# A helical minibinder on a PTS EIIA domain

The surface that the binder covered was a patch of largely nonpolar β-strands, bordered by short helices and by loops bearing methionines and charged side chains. It belonged to a PTS EIIA type-1 domain-containing protein from Erysipelotrichaceae.

Target sequence: MNDNRNASANKAENRKQEGRKKEKRVVDKRLYAPVSGDIIPLSSVADPVFAQKMMGDGIAFLPEGDMVVSPCYGSVAMIARAKNAVGIENDYGDQILVHIGLDTIDYNGKGIELLCSEGQRVKPGVPLVKLDRRFFDSVKADLTIPMTITNLDFGVYQPLEGDRAQAGKTPVLERR

Starting binder, 79 residues: RRRRRRRFVKMLIRELRRLQRDADDDDDEEDEEELEEDERVIRRNAGAGPWELFELLHDLIIEFRERRRRRRRRRRRRR

Modelled complex:
């Protein structure tokens, strides 16, 4: 459809649109699912540290795949020594904890392949860890994955509708 | 917030004891002394945020288990 009779004007117009898009971009208010699977309330998690919101407000997931991905734009701020938790500081300065399973410190990193580094810039869907589900099945691990905001009062993030999630794609929480 | 933090620290100490307790029947005095010291470290750091206390708890558990593993390996070699 486009002919090439005005390539110079097309370049200028594309530059102008890119500049305006960049200036209007705001920090994404949403947190996206870190795994594919079922979305469950935090109160349903079998560990009272999470269920009683001691690590902050949030939701949890029953994973159906083996990939755990970043829920947001931000930077990897913390990786637990046992690889069983990753903390992301998003562009609001909120501290988002993604905890891989319950009591998974017992395995000291076994069954978890680290795919990110501290300081790494991330966006929704960037891989954080890969799970060896055969290993966790063999030890009968609880792979529930809480996602909490550890440095904010309750209610700043509100759950969005839905009971199913696709890793890195489904928005699940929205700020204010 | 002070009430929530005190409950959090109490629950972390319970998790420390639960996760450091192995299914072994040889809980010697050295293990108990180290566990008590780890509990004191957590209490001294009770003013830290949840993120920092979580990291501390995990570090303490890993180091306790490694020291215990080394002691048990040494005992088996001594005959």
């Amino acid at each position: 459809m486009n002919d090439n009779r005005n390539a110079s004007a097309n370049k200028a117009e594309n530059r102008k649109q890119e500049g305006r898009k960049k200036e209007k971009r705001v920090v994404d208010k949403r947190l996206y699912a870190p795994v594919s699977g079922d979305i469950i309330p935090l109160s349903s998690v079998a560990d009272p540290v999470f269920a009683q919101k001691m690590m902050g407000d949030g939701i949890a997931f029953l994973p159906e795949g083996d990939m755990v991905v970043s829920p947001c734009y931000g930077s990897v701020a913390m990786i637990a020594r046992a690889k069983n938790a990753v903390g992301i500081e998003n562009d609001y300065g909120d501290q988002i904890l993604v905890h891989i399973g319950l009591d998974t410190i017992d395995y000291n990193g076994k069954g978890i392949e680290l795919l990110c580094s501290e300081g790494q810039r991330v966006k929704p869907g960037v891989p954080l860890v890969k799970l060896d589900r055969r290993f966790f099945d063999s030890v009968k691990a609880d792979l529930t994955i809480p996602m909490t905001i550890t440095n904010l009062d309750f209610g700043v993030y509100q759950p969005l509708e839905g009971d199913r999630a696709q890793a890195g794609k489904t928005p699940v929480l929205e700020r204010r | 917030r002070r009430r929530r933090r005190r409950r959090f620290v109490k629950m972390l100490i319970r998790e420390l004891r639960r996760l450091q307790r192995d299914a072994d029947d040889d809980d010697d005095e050295e293990d108990e002394e180290e566990l008590e010291e780890d509990e004191r470290v957590i209490r001294r750091n009770a003013g830290a945020g949840p993120w920092e206390l979580f990291e501390l708890l995990h570090d303490l558990i890993i180091e306790f288990r490694e020291r215990r593993r080394r002691r048990r390996r040494r005992r088996r070699r001594r005959r």

The binder's first helix lay along target residues P48, V49, M54 and M55, and its third ran from the strands around M78 to R81, I105 and D106. All structures and changes in binding described here were computed, not measured. Each design carried one substitution in the current lead, which at first was the starting binder.

## The rim around R81 and F154

The first design changed E to Q at position 63, where the binder's third helix had formed a salt bridge with target R81. It was predicted to bind more weakly, and no reliable placement on the target emerged. Glutamine has nearly the shape of glutamate, so the missing charge was the likely cause.

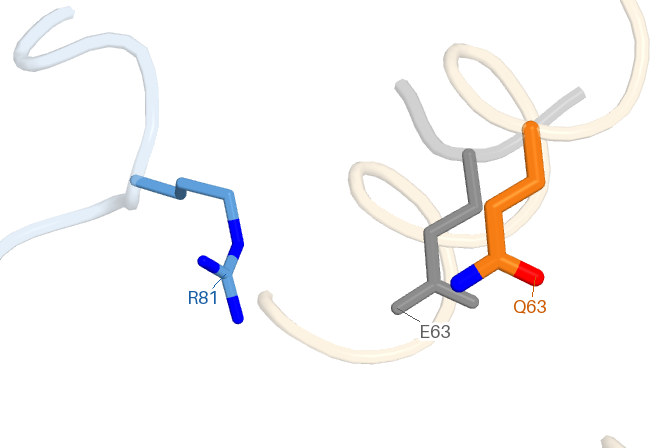
E to Q at position 63 beside target R81, with the old side chain in gray, the new one in orange and the target's residues in blue. These views use one predicted model apiece and draw its polar contacts as dashes; a bond that most other predictions lack is treated as absent in the text.

Next door, I to Q at position 62 replaced a side chain that rested against target R81 and I105. The substitution was expected to hurt, and the binding mode became uncertain. A polar amide probably made a poor partner for I105 and the hydrocarbon stem of R81.

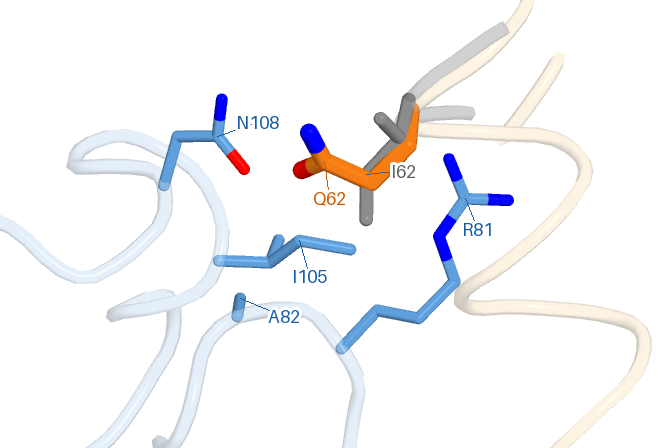
I to Q at position 62, laid onto the earlier pose, with target R81, A82, I105 and N108.

In the first helix, R to F at position 4 altered the residue lying against target F154. This was expected to reduce affinity, and the complex could not be modelled with confidence. Arginine's flexible reach, or the attraction of its charge to an aromatic ring, may have mattered.

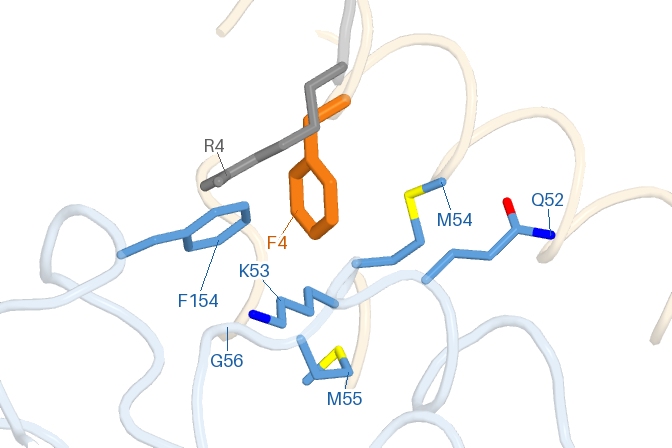
R to F at position 4, laid onto the earlier pose, with target residues including M54, M55 and F154.

D to Q at position 59 replaced an aspartate that only grazed target R81. Weaker binding was predicted, with no dependable pose. So faint a contact did not explain the result, although a negative charge can attract an arginine from a distance.

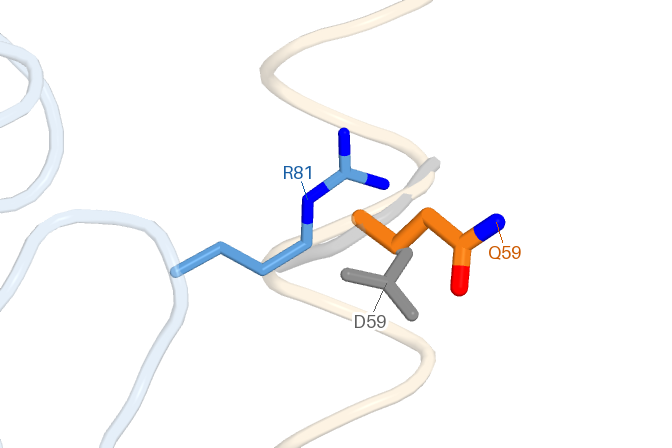
D to Q at position 59, with target R81.

## The third helix and the flanking contacts

P to L at position 50 changed the binder residue that touched target M55. Predicted binding stayed about the same, and the substitution was not kept. Leucine maintained the contact, while binder E55 came near the like charge of target E118. Either nonpolar side chain apparently served beside the methionine.

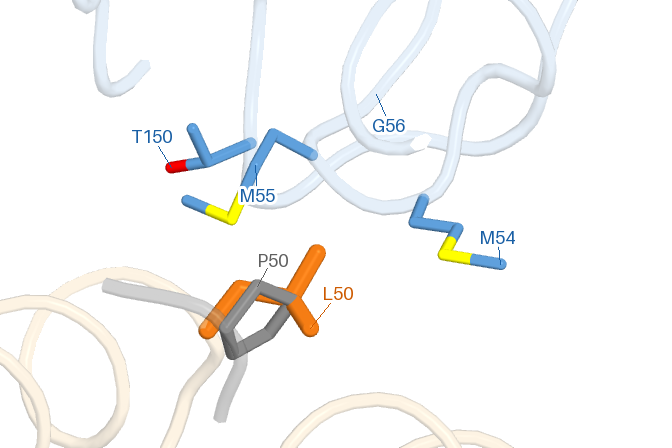
P to L at position 50, with target M54, M55, G56 and T150.

I to V at position 61 shortened a side chain that leaned on target I105. It was expected neither to help nor to hurt appreciably, so the current lead stood. Valine still reached I105, suggesting that the extra carbon was dispensable, although binder F54 lost contact with target M78.

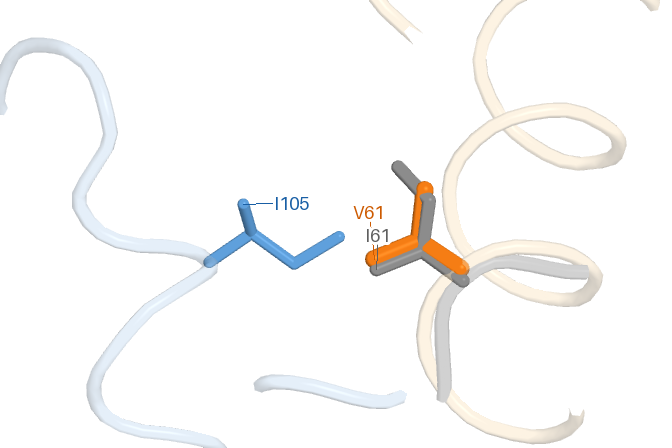
I to V at position 61, with target I105.

In the first helix, R to F at position 18 replaced the partner of target D103 in a salt bridge. The design was predicted to bind more weakly and had no trustworthy pose. A phenyl ring cannot pair with a carboxylate as arginine does, which probably accounted for the loss.

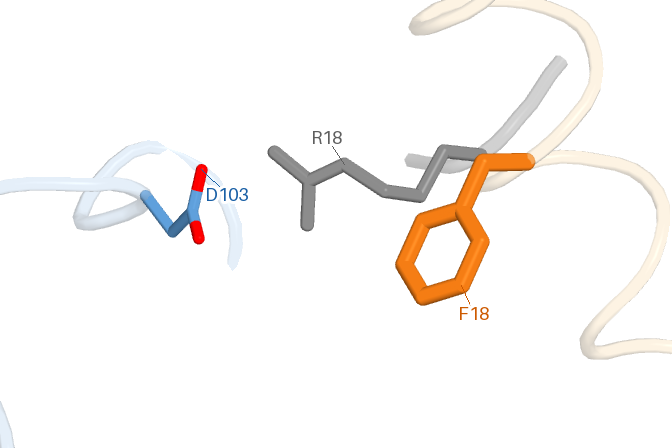
R to F at position 18, laid onto the earlier pose, with target D103.

E to K at position 63 reversed the charge that had paired with target R81. A reduction in affinity was expected, and the binder's placement was uncertain. Lysine would have brought two positive groups together where opposite charges had met.

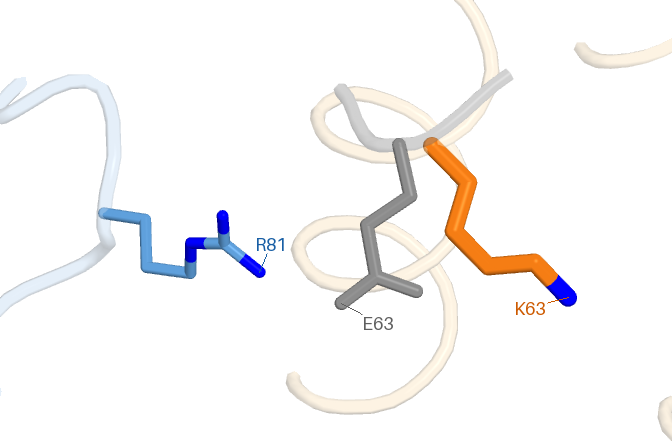
E to K at position 63, laid onto the earlier pose, with target R81.

H to Q at position 58 exchanged another binder residue bordering target I105. Predicted affinity was essentially unchanged, and histidine was retained. Glutamine kept that contact and hydrogen-bonded to target N84. Elsewhere, binder D59 settled against target R81 and binder F54 left target M78, so gains and losses may have cancelled.

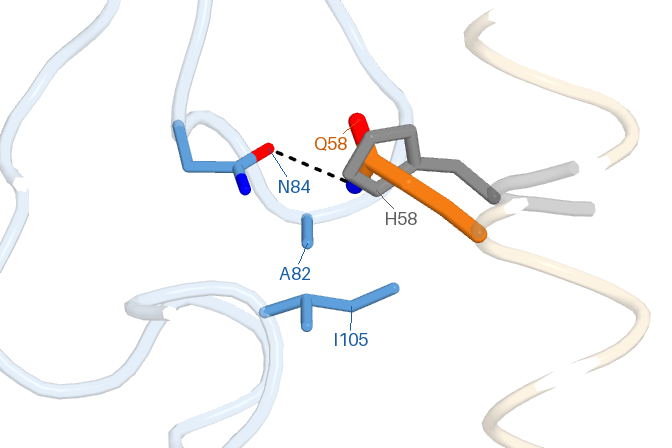
H to Q at position 58, with target A82, N84 and I105.

R to Y at position 4 revisited the arginine beside target F154. The substitution was expected to hurt, and no convincing complex was obtained. Tyrosine's hydroxyl did not rescue the aromatic ring, which suggested that the site preferred a flexible or positive side chain.

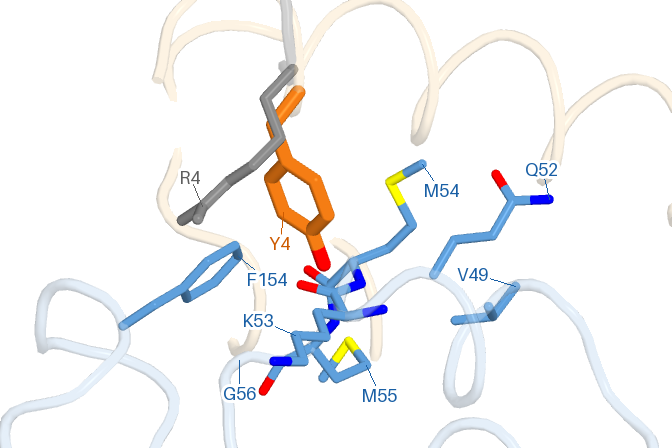
R to Y at position 4, laid onto the earlier pose, with target residues including Q52, M54 and F154.

E to Y at position 63 put an aromatic ring in place of the glutamate paired with target R81. Binding was predicted to weaken, again without a reliable pose. Tyrosine can stack against arginine, but like glutamine and lysine it lacked the negative charge that this position seemed to need.

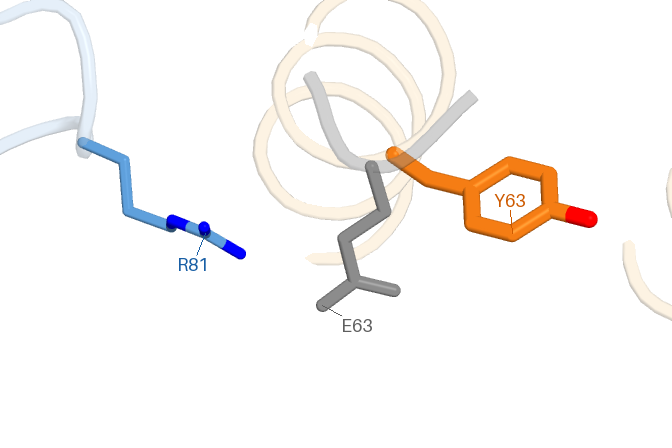
E to Y at position 63, laid onto the earlier pose, with target R81.

R to Y at position 65 replaced the binder's side of a salt bridge with target D106. This was expected to reduce affinity and left the binding mode unresolved. A neutral phenol was probably an inadequate partner for the aspartate.

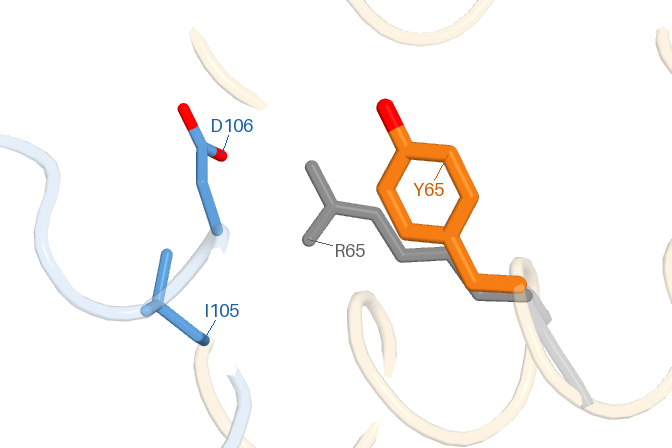
R to Y at position 65, laid onto the earlier pose, with target I105 and D106.

## The methionines and the strand surface

F to L at position 8 changed the first-helix residue that sat against target M54 and M55. The design was predicted to bind more tightly and became the current lead. Leucine kept both contacts, and binder M11 now also reached target V49. Meanwhile binder F54 lost target M78, and binder E55 approached the like-charged target E118. The smaller side chain may have let the helix settle better, though the contacts alone did not establish why.

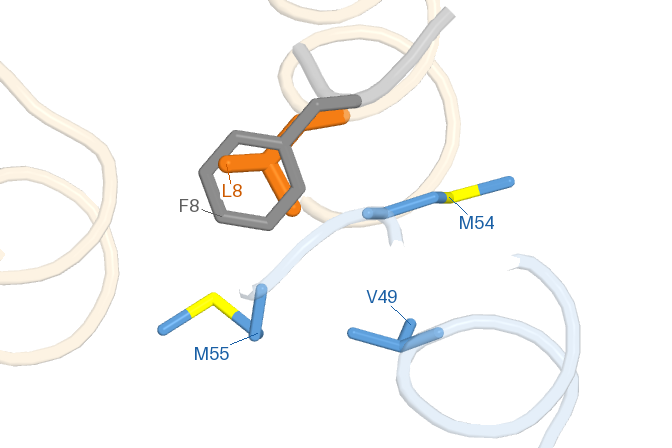
F to L at position 8, with the old binder laid onto the new pose, beside target V49, M54 and M55.

W to H at position 51 replaced a tryptophan that spread across target A77, M78, G87, I88 and Q95. It was expected to hurt, and was set aside. Of those partners, histidine kept only M78. Binder E15 gained contact with target V49, and binder I62 with target I105, but these apparently could not offset the strand surface left uncovered by the smaller, more polar ring.

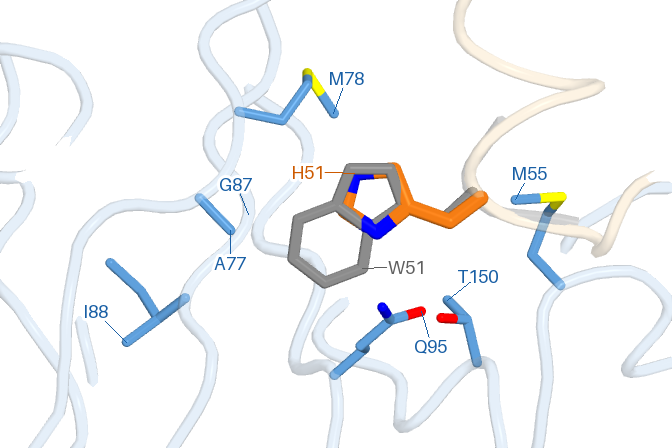
W to H at position 51, with target residues including A77, M78, G87, I88 and Q95.

F to A at position 54 removed the binder ring that contacted target M55, A85 and H99. Binding was predicted to be far weaker, and no credible pose remained. A methyl group presumably left a cavity in the middle of the interface.

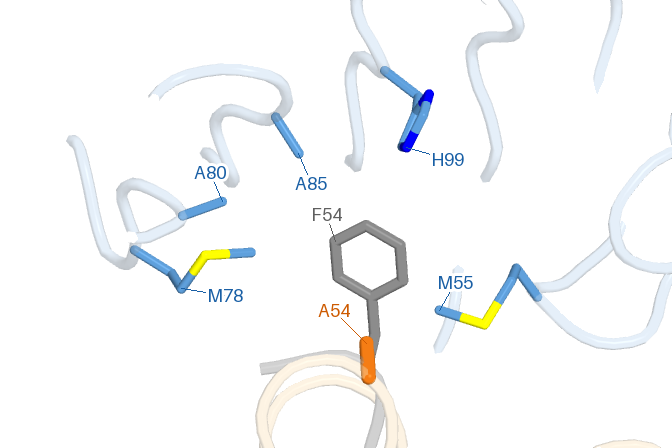
F to A at position 54, with target M55, M78, A80, A85 and H99.

E to F at position 55 replaced a binder glutamate that lay against target M78 and near the negative charge of target E118. The substitution was expected to enhance affinity greatly, and this design became the current lead. Phenylalanine contacted target M78, I79, A80, A85 and L97. Binder F54 gave up A85, while binder W51 gained a hydrogen bond to target Q95 and a contact with I96, and binder E15 touched target V49. The ring probably filled a nonpolar site ill suited to a carboxylate, and relief of the charge repulsion may have contributed.

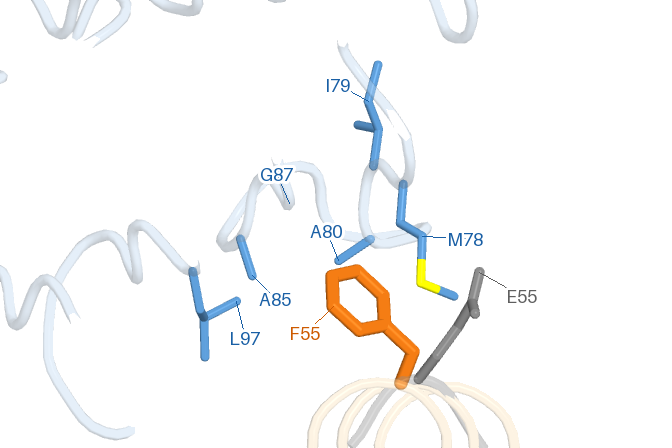
E to F at position 55, with target M78, I79, A80, A85, G87 and L97.

## The charged contact at R81

E to D at position 63 shortened the side chain that bridged to target R81. Predicted binding was about the same, and glutamate stayed. Aspartate preserved the salt bridge, and binder L19 picked up a contact with target I105. Taken with the glutamine, lysine and tyrosine designs, this suggested that negative charge mattered more here than length.

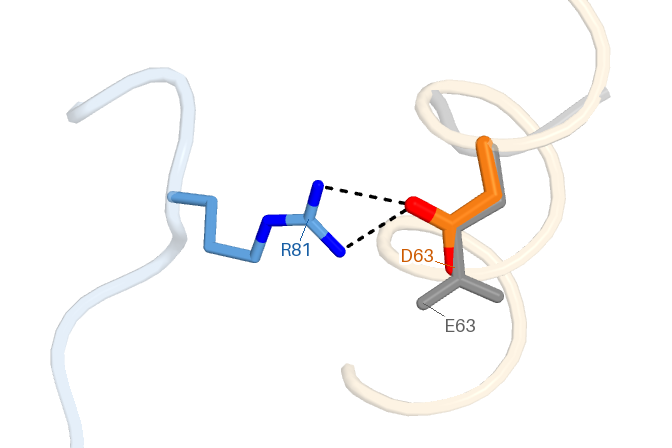
E to D at position 63, with target R81.

## The interface as a whole

The best design carried two substitutions, F to L at position 8 and E to F at position 55. It was predicted to bind far more tightly than the starting binder, and its interface was modelled with confidence.

Final binder: RRRRRRRLVKMLIRELRRLQRDADDDDDEEDEEELEEDERVIRRNAGAGPWELFFLLHDLIIEFRERRRRRRRRRRRRR

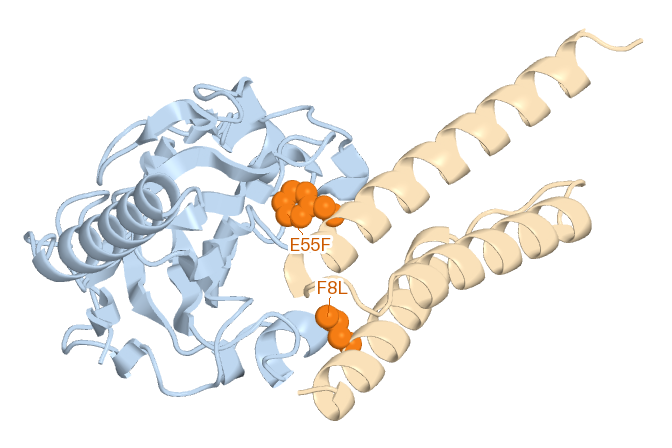
The whole final complex, with the target in pale blue, the binder in pale orange and the side chains that differ from the start as orange spheres.

The predictions favored a binder with large aromatic side chains at the centre: W51 over the target's strands, F54 against target F50, M55, L97 and H99, and F55 between target M78 and L97. They disfavored shrinking position 51 or 54, and keeping glutamate at 55. Beside target M54 and M55, leucine was preferred to phenylalanine at binder position 8, so greater bulk was not always an advantage.

At the rim, the predictions favored complementary charges: an acidic residue at binder position 63 for target R81, and arginines at 18 and 65 for target D103 and D106. They also favored keeping binder R4, D59 and the nonpolar I62, whereas positions 50, 58 and 61 each tolerated the one alternative tried. The changes to avoid were aromatic rings in place of those three arginines, glutamine at 59 or 62, and any neutral or positive replacement at 63.